The target is a DUF2461 domain-containing protein.

Target sequence: MAGVASRVERFSGFSDEAIQFFLELQAEQSRAWFKAHQDDFMRVCRRPLELLMFELHERLVDVYPTLSEVEPHFFRIQRDTRFSKDKAPYKTNVAADLPIRPRREGEDQHTTPGLYLSFGLDGEFVAIGAWHMSPAVLARYRGLLDDRRRGAEIKSIADRLQGEGWELGSMEKLKRVPPPYRQDHPCADLLKHKGLAMSIQPQEGISATAAFADWAESHLRAAAPMVHWIDRHLAPSPSGRGLG

Starting binder sequence: MEVERYEEDGKTVLEYKESGLMVAIEPDGEYLYVEALVRSKESGKVAFIKAREIPREYRKDLIDYVKASSTRRFLNEFQRGARNEEAAVRVIKR

The two are predicted to dock like this:
């Protein structure tokens, strides 16, 4: 928009104030303190994340065409402490998820394919894939890994991303290849994971600048083959309505 | 970045007053044991910070300090449940 009468706020980086906010939050870790500083949180942490995700949403529609049908989802700063040894009420990061399409029946936020971004004290990164798989999805995934052609396809994609600096991960990794697969299976490293997730962290300093949006776009674009493979092979079938 | 160094309770403390970050370094055999803390500038409250939550620029400064001042290897014992089970830091010395 080149009009003199309007300006569009754009992502310009996470400032040093964002890191300092999280350091103070960790030291205070109280609901009263957070409420008293909520405007600072919105200004230095949440708003920059919103702007970043809105830009990524616009920029990635050519490789993720169904992004036009969804909106970014922003995770709460409150920590779910029910299953954590860390009982502090607040996370020290902000994060968002951009599903690549509308949720299908049987999916939730963990199973709909999406693009993840996080910024905080433990670093900044983007991630894709399936951090956790249900037993049924895991069994289907491992069957695909054991198919010579389809296993070679996803292993090639994963190897390329690892060569570009992405790290492979999941909620749980086994020490050995699980039965009935042999330990020297061509996809042994993938078989050890109970998911198929990948993440990558930028060079230090980039997240403090507008270049973080460019960096995130470039990497999430490069990851599109894996995101689409997961969507095609591991997600529930779409309804028949789109065929009419 | 500005850092104050002092000894307390047998530990070397690096205090970054601008941010409130504090790193306590204690020899343990052939290794250096590292704890991270943060002090609130508003209240003075102190809390542990996970070693992985030390911001990247301070982590580099810590590594540079250790390389300049010690031949001991860092060994982060947090993986064995010492102070924070979610944190582990290995700092490469030399």
């Amino acid at each position: 928009m080149a009009g003199v009468a309007s300006r569009v706020e754009r992502f310009s980086g996470f400032s040093d104030e964002a890191i300092q906010f999280f350091l103070e939050l960790q030291a205070e870790q109280s609901r009263a303190w957070f409420k008293a500083h909520q405007d600072d949180f919105m200004r230095v942490c949440r708003r920059p994340l919103e702007l970043l995700m809105f830009e990524l949403h616009e920029r990635l529609v050519d490789v993720y065409p169904t992004l036009s049908e969804v909106e970014p989802h922003f995770f709460r700063i409150q920590r779910d402490t029910r299953f954590s040894k860390d009982k502090a009420p607040y996370k020290t990061n902000v994060a968002a998820d951009l599903p690549i399409r509308p949720r299908r029946e049987g999916e939730d936020q963990h199973t709909t394919p999406g693009l993840y971004l996080s910024f905080g004290l433990d670093g900044e990164f983007v991630a894709i894939g399936a951090w956790h798989m249900s037993p049924a999805v895991l069994a289907r995934y491992r069957g695909l890994l054991d198919d010579r052609r389809r296993g070679a396809e996803i292993k090639s994609i994963a190897d390329r991303l690892q060569g570009e600096g992405w790290e492979l991960g999941s909620m749980e990794k086994l020490k050995r290849v699980p039965p009935p697969y042999r330990q020297d299976h061509p996809c042994a490293d993938l078989l050890k994971h109970k998911g198929l997730a990948m993440s990558i962290q930028p060079q230090e300093g980039i997240s403090a600048t507008a270049a973080f949006a460019d960096w995130a776009e470039s990497h999430l674009r490069a990851a599109a083959p894996m995101v689409h493979w997961i969507d095609r092979h591991l997600a529930p079938s779409p309804s028949g309505r789109g065929l009419g | 970045m500005e850092v104050e160094r002092y000894e307390e309770d047998g530990k070397t403390v690096l205090e970054y007053k601008e941010s409130g970050l504090m790193v306590a370094i204690e020899p343990d055999g052939e290794y250096l044991y590292v704890e991270a803390l943060v002090r609130s500038k508003e209240s003075g409250k102190v809390a542990f910070i996970k070693a992985r939550e030390i911001p990247r620029e301070y982590r580099k400064d810590l590594i540079d300090y250790v390389k300049a001042s010690s031949t001991r290897r860092f060994l982060n014992e947090f993986q064995r449940g010492a102070r924070n089970e979610e944190a582990a830091v290995r700092v490469i010395k030399r």

All structures here are computed, and every effect on binding is an estimate that no experiment has tested.

What happens when the binder changes Lys41 to Tyr and Ala47 to Lys?

The mutant is predicted to bind far more weakly, so the starting design remains the running best. Lys41, in a loop, hydrogen-bonds through its backbone to target Glu24, and Ala47, on strand 5, rests against target Ala27. The mutant cannot be placed reliably on the target, so its contacts are unknown. Lysine may be too bulky for the space alanine fills.

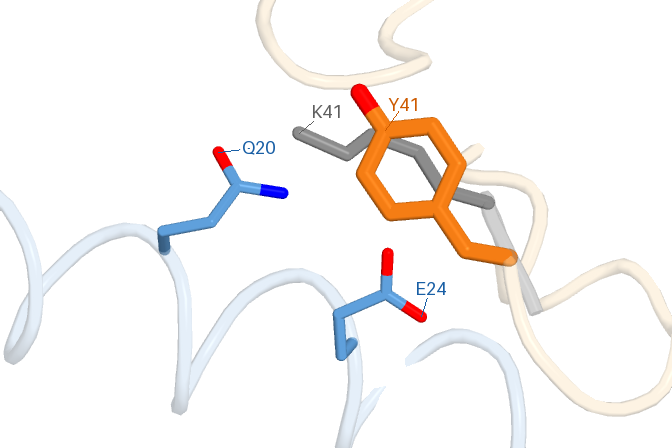
Lys41 to Tyr, laid onto the earlier pose, with the old side chain gray, the new one orange, and target Gln20 and Glu24 blue. These views use one predicted model apiece and draw its polar contacts as dashes; the text counts only contacts that most of the models share.

How does the binder fare with Pro55 to Leu and Arg56 to Asp?

It is expected to be a much weaker binder, and both replacements are dropped. Pro55, on strand 5, lies against target Ile19 and Leu23. Loop residue Arg56 forms a salt bridge with target Glu124, touches Gln201 and hydrogen-bonds to the Pro202 backbone. No trustworthy pose emerges for the mutant, though an aspartate would plausibly repel target Glu124.

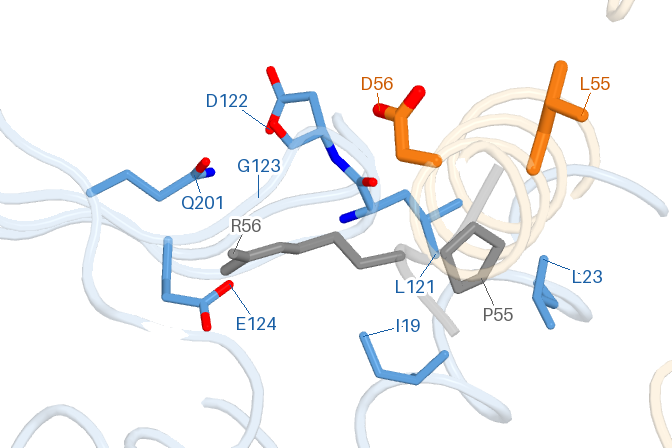
Pro55 to Leu and Arg56 to Asp, laid onto the earlier pose, near target Ile19, Leu23, Glu124 and Gln201.

What does Phe48 to Pro do?

This strand 5 replacement is predicted to strengthen binding and joins the running best. Both residues make a backbone hydrogen bond to target Gln26. Elsewhere, binder Glu42 no longer sits close to the like-charged target Glu28, but binder Glu57 approaches target Asp16 and binder Ser19 loses its bond to target Gln20. These mixed changes do not clearly explain the gain.

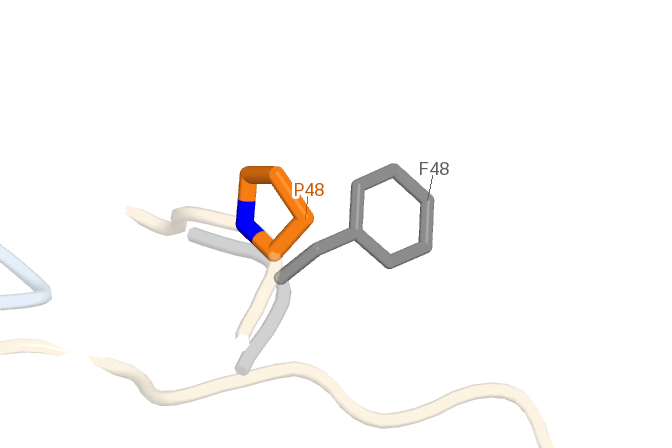
Phe48 to Pro, with no target residue near enough to draw.

What about Glu42 to Val, in the loop after strand 4?

Predicted binding weakens sharply, and Glu42 stays. The glutamate hydrogen-bonds to target Trp33 and His37 and, through its backbone, to target Glu24. Valine only grazes Glu24, and binder Lys45 loses its salt bridge to target Glu28. The polar bonds apparently outweigh the cost of placing a negative charge beside an acidic patch.

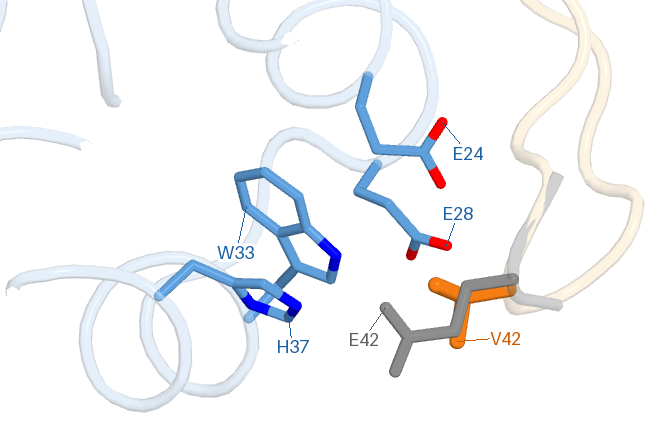
Glu42 to Val, with target Glu24, Glu28, Trp33 and His37.

What comes of pairing Lys45 to Leu with Arg56 to Trp?

The pair is predicted to be strongly deleterious and is discarded. Lys45, on strand 5, holds target Glu28 through packing, a salt bridge and a hydrogen bond to its backbone, whereas leucine merely brushes Ala27 and Glu28. Tryptophan keeps the contact of Arg56 with target Glu204 but gives up those with Glu124, Gln201 and Pro202. Removing positive charges that face acidic partners is a likely cause.

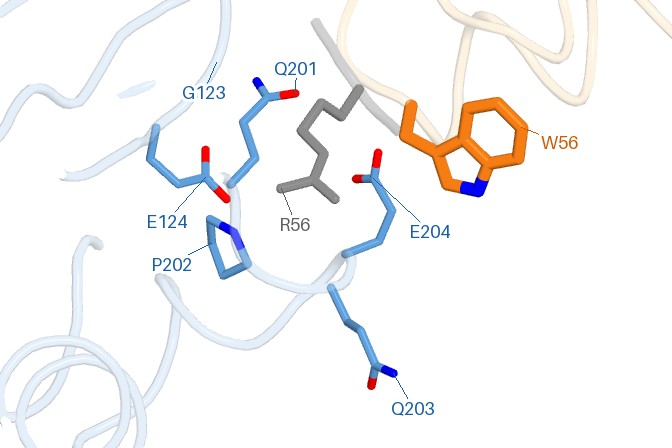
Arg56 to Trp, with target Glu124, Gln201, Pro202 and Glu204.

How does Met22 to Leu affect the design?

It is predicted to be neutral, leaving the running best unchanged. Neither side chain at this strand 3 position makes lasting contact with the target, and both are hydrophobic and similar in size.

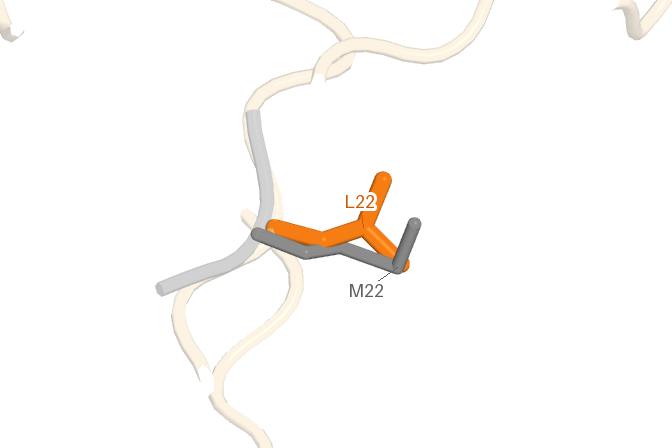
Met22 to Leu, with no target residue within drawing range.

What follows from Gln79 to Asp together with Gly81 to Asn?

Binding is expected to stay about the same, and neither is kept. These helix 2 positions have no persistent target partner before or after. Binder Pro55 slips off target Leu23, with little apparent cost.

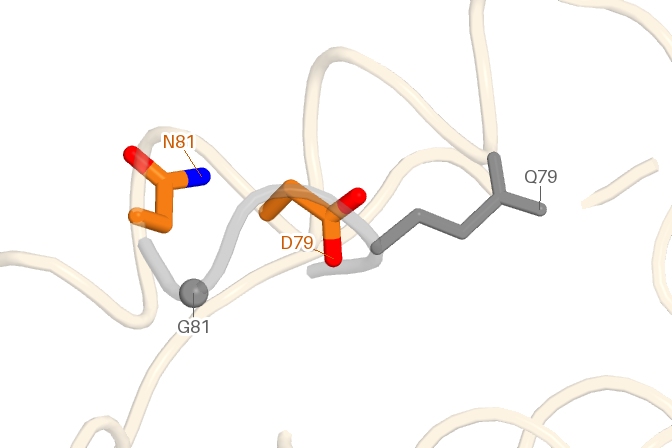
Gln79 to Asp and Gly81 to Asn, with the old binder laid onto the new pose and no target residue close enough to show.

What if the only replacement is Lys45 to Ala?

The mutant is predicted to bind more weakly, so lysine remains. Alanine only skims target Ala27 and loses all of lysine's interactions with target Glu28, which binder Glu42 now approaches. This suggests that the lysine both holds Glu28 and offsets the nearby negative charge, consistent with the earlier leucine mutant.

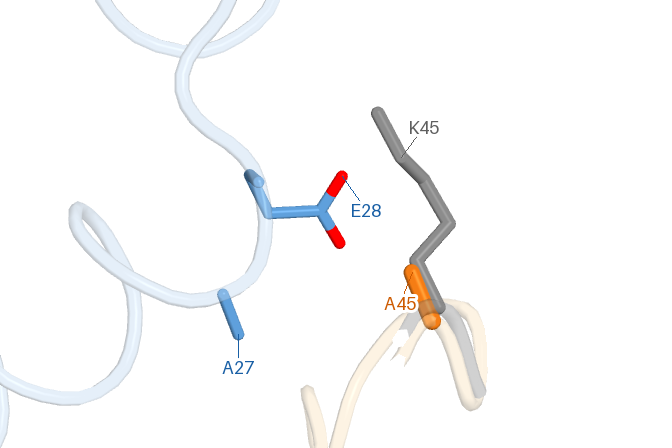
Lys45 to Ala, beside target Ala27 and Glu28.

Where does Tyr58 to Met lead?

It is predicted to weaken binding and is set aside. The loop tyrosine lightly touches target Gln20, while methionine finds no stable contact. Binder Pro55 also leaves target Leu23, and binder Glu42 nears target Glu28. The ring may help position its neighbors, but its own slight contact explains little.

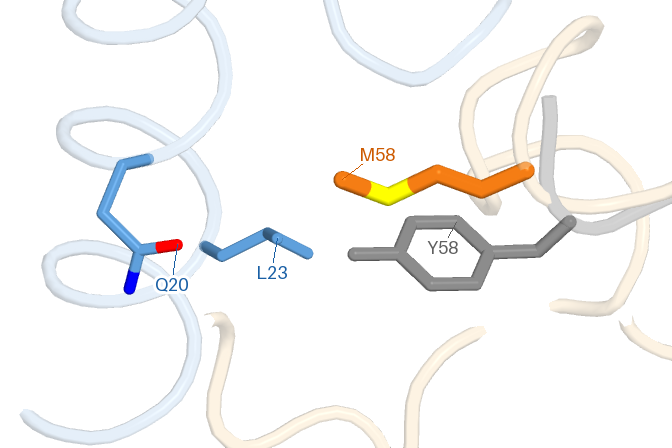
Tyr58 to Met, near target Gln20 and Leu23.

What is the effect of Val38 to Ile, on strand 4?

A weaker binder is expected, and valine is retained. Both side chains nestle against Leu23, Gln26 and Ala27 on a target helix. With isoleucine, however, target Glu28 loses its salt bridge to binder Lys45 and lies closer to binder Glu42. The extra carbon may disturb a snug fit enough to upset the adjoining polar contacts.

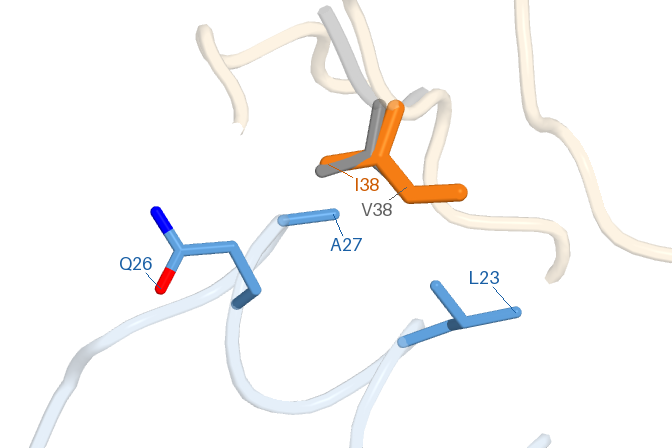
Val38 to Ile, with target Leu23, Gln26 and Ala27.

What happens with the binder's Asp28 to Glu and Gln79 to Ser?

This mutant is predicted to bind far more tightly and becomes the running best. Binder position 28, on strand 3, has no consistent target contact with either residue. Unlike the glutamine it replaces, Ser79 engages a target loop, hydrogen-bonding to the Leu121 backbone and resting on Asp122. A small hydroxyl side chain may fit this acidic loop better than glutamine or the earlier aspartate, although neither replacement is tested alone.

The binder also shifts on the target, with its Lys41 now leaning on target Glu24 and its Ser19 regaining the bond to target Gln20. Compared with the starting design, helix 2 takes over from the stretch between Lys50 and Glu57, presenting Arg72, Arg73, Asn76 and Arg80 to the target.

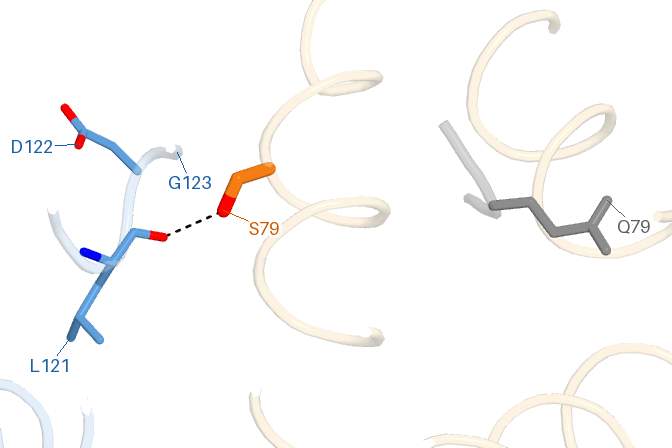
Gln79 to Ser, with the old binder laid onto the new pose, beside target Leu121, Asp122 and Gly123.

How do Ser19 to Thr and Ala87 to Ile perform together?

They are predicted to weaken binding greatly and are not carried forward. Threonine preserves the bond from the loop backbone to target Gln20, and position 87, in helix 3, has no regular target partner either way. Yet target Glu124 loses its salt bridge with binder Arg72 and its hydrogen bond and packing with binder Asn76. The bulkier isoleucine might disturb helix 2 indirectly.

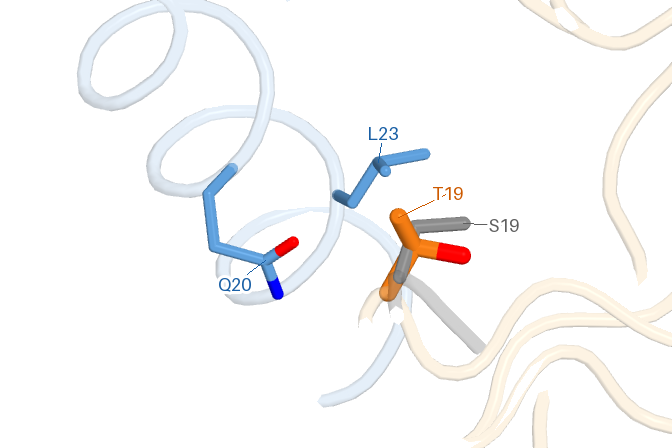
Ser19 to Thr, with target Gln20 and Leu23.

And Ser19 to Thr with Phe78 to Leu?

This combination is predicted to be neutral, so the running best stands. The backbone bond to target Gln20 persists, and neither residue at position 78 in helix 2 steadily engages the target. Binder Asn76 and Arg83 gain hydrogen bonds to target Gln201, so added contacts need not improve a design.

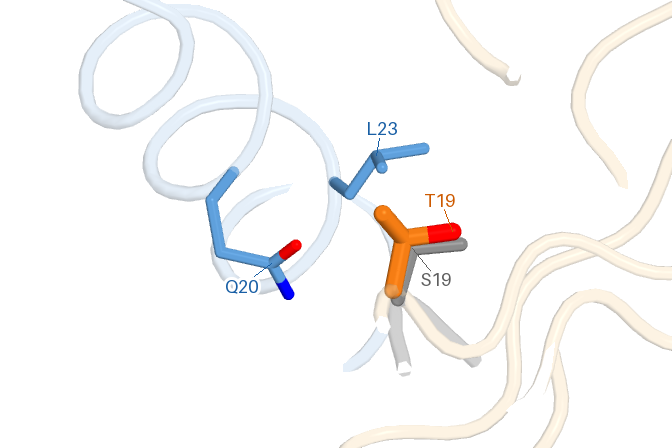
Ser19 to Thr, near target Gln20 and Leu23.

What about Ser19 to Thr alongside Tyr33 to Arg?

Predicted binding is essentially unchanged, and the pair is not adopted. Thr19 keeps the bond to target Gln20, while position 33, on strand 4, makes no lasting contact in either form. Binder Ser79 stops resting on target Asp122 and binder Glu77 nears the like-charged target Glu204, both apparently tolerated.

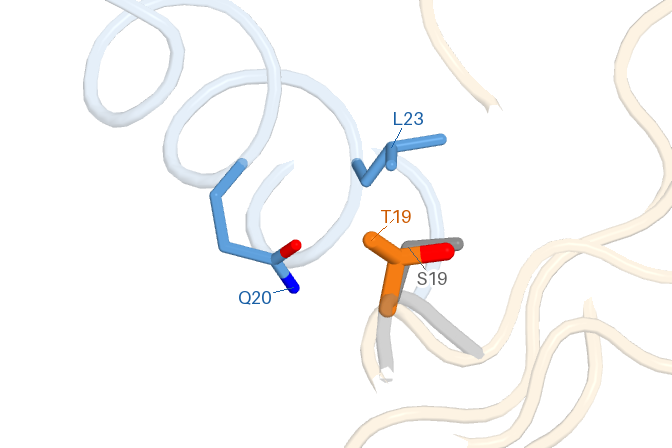
Ser19 to Thr, beside target Gln20 and Leu23.

What results from Thr12 to Leu plus Ser19 to Thr?

The mutant is expected to be a far weaker binder and is rejected. Position 12, on strand 2, has no stable target contact before or after, but the pose moves. Thr19 now only grazes target Gln20 and Leu23, binder Ala47 leaves target Gln26, and binder Arg72 loses its bond to the backbone of target Phe14. Since Thr19 also appears in neutral mutants, an indirect effect of Leu12 or of the combination seems likely.

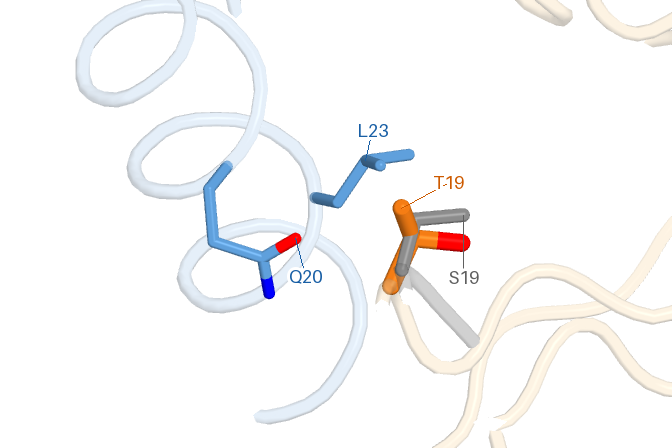
Ser19 to Thr, shown with target Gln20 and Leu23.

Which design is the best overall?

It carries Asp28 to Glu, Phe48 to Pro and Gln79 to Ser. It is predicted to bind far more tightly than the starting design, through a confidently modeled interface.

Final binder sequence: MEVERYEEDGKTVLEYKESGLMVAIEPEGEYLYVEALVRSKESGKVAPIKAREIPREYRKDLIDYVKASSTRRFLNEFSRGARNEEAAVRVIKR

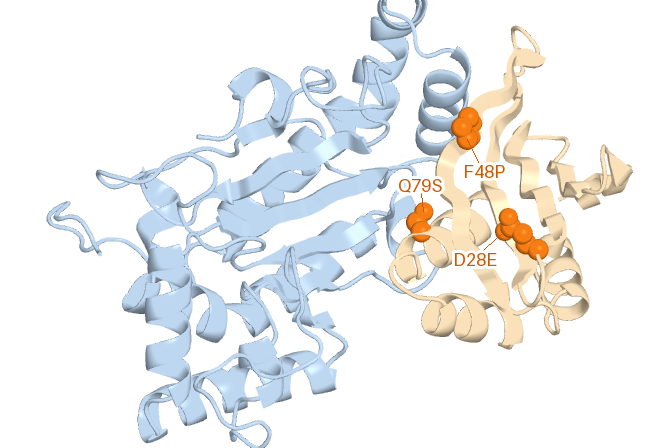
The final complex, with the target pale blue, the binder pale orange and the side chains that differ from the start as orange spheres.

What does this target want from a binder?

The predictions favor compact side chains against the target helix bearing Leu23, Gln26 and Ala27, supplied by binder Val38 and Ala47, with a backbone bond from Pro48. Next to these, they favor a polar network: binder Ser40 and Ser43 bonding to target Glu28, a positive Lys45 pairing with it, and binder Glu42 reaching target Trp33 and His37.

Around helix 2, they favor arginines and small polar residues facing acidic partners. Binder Arg72 pairs with target Asp16 and Glu124, binder Arg73 with target Glu204, and binder Arg83 with target Glu167, while the binder's Asn76, Ser79 and Arg80 add hydrogen bonds. Apart from position 79, this rests on modeled contacts rather than direct replacements.

The predictions disfavor extra bulk at binder position 38, nonpolar residues at 42 or 45, and changes away from the interface that loosen the hold of Arg72.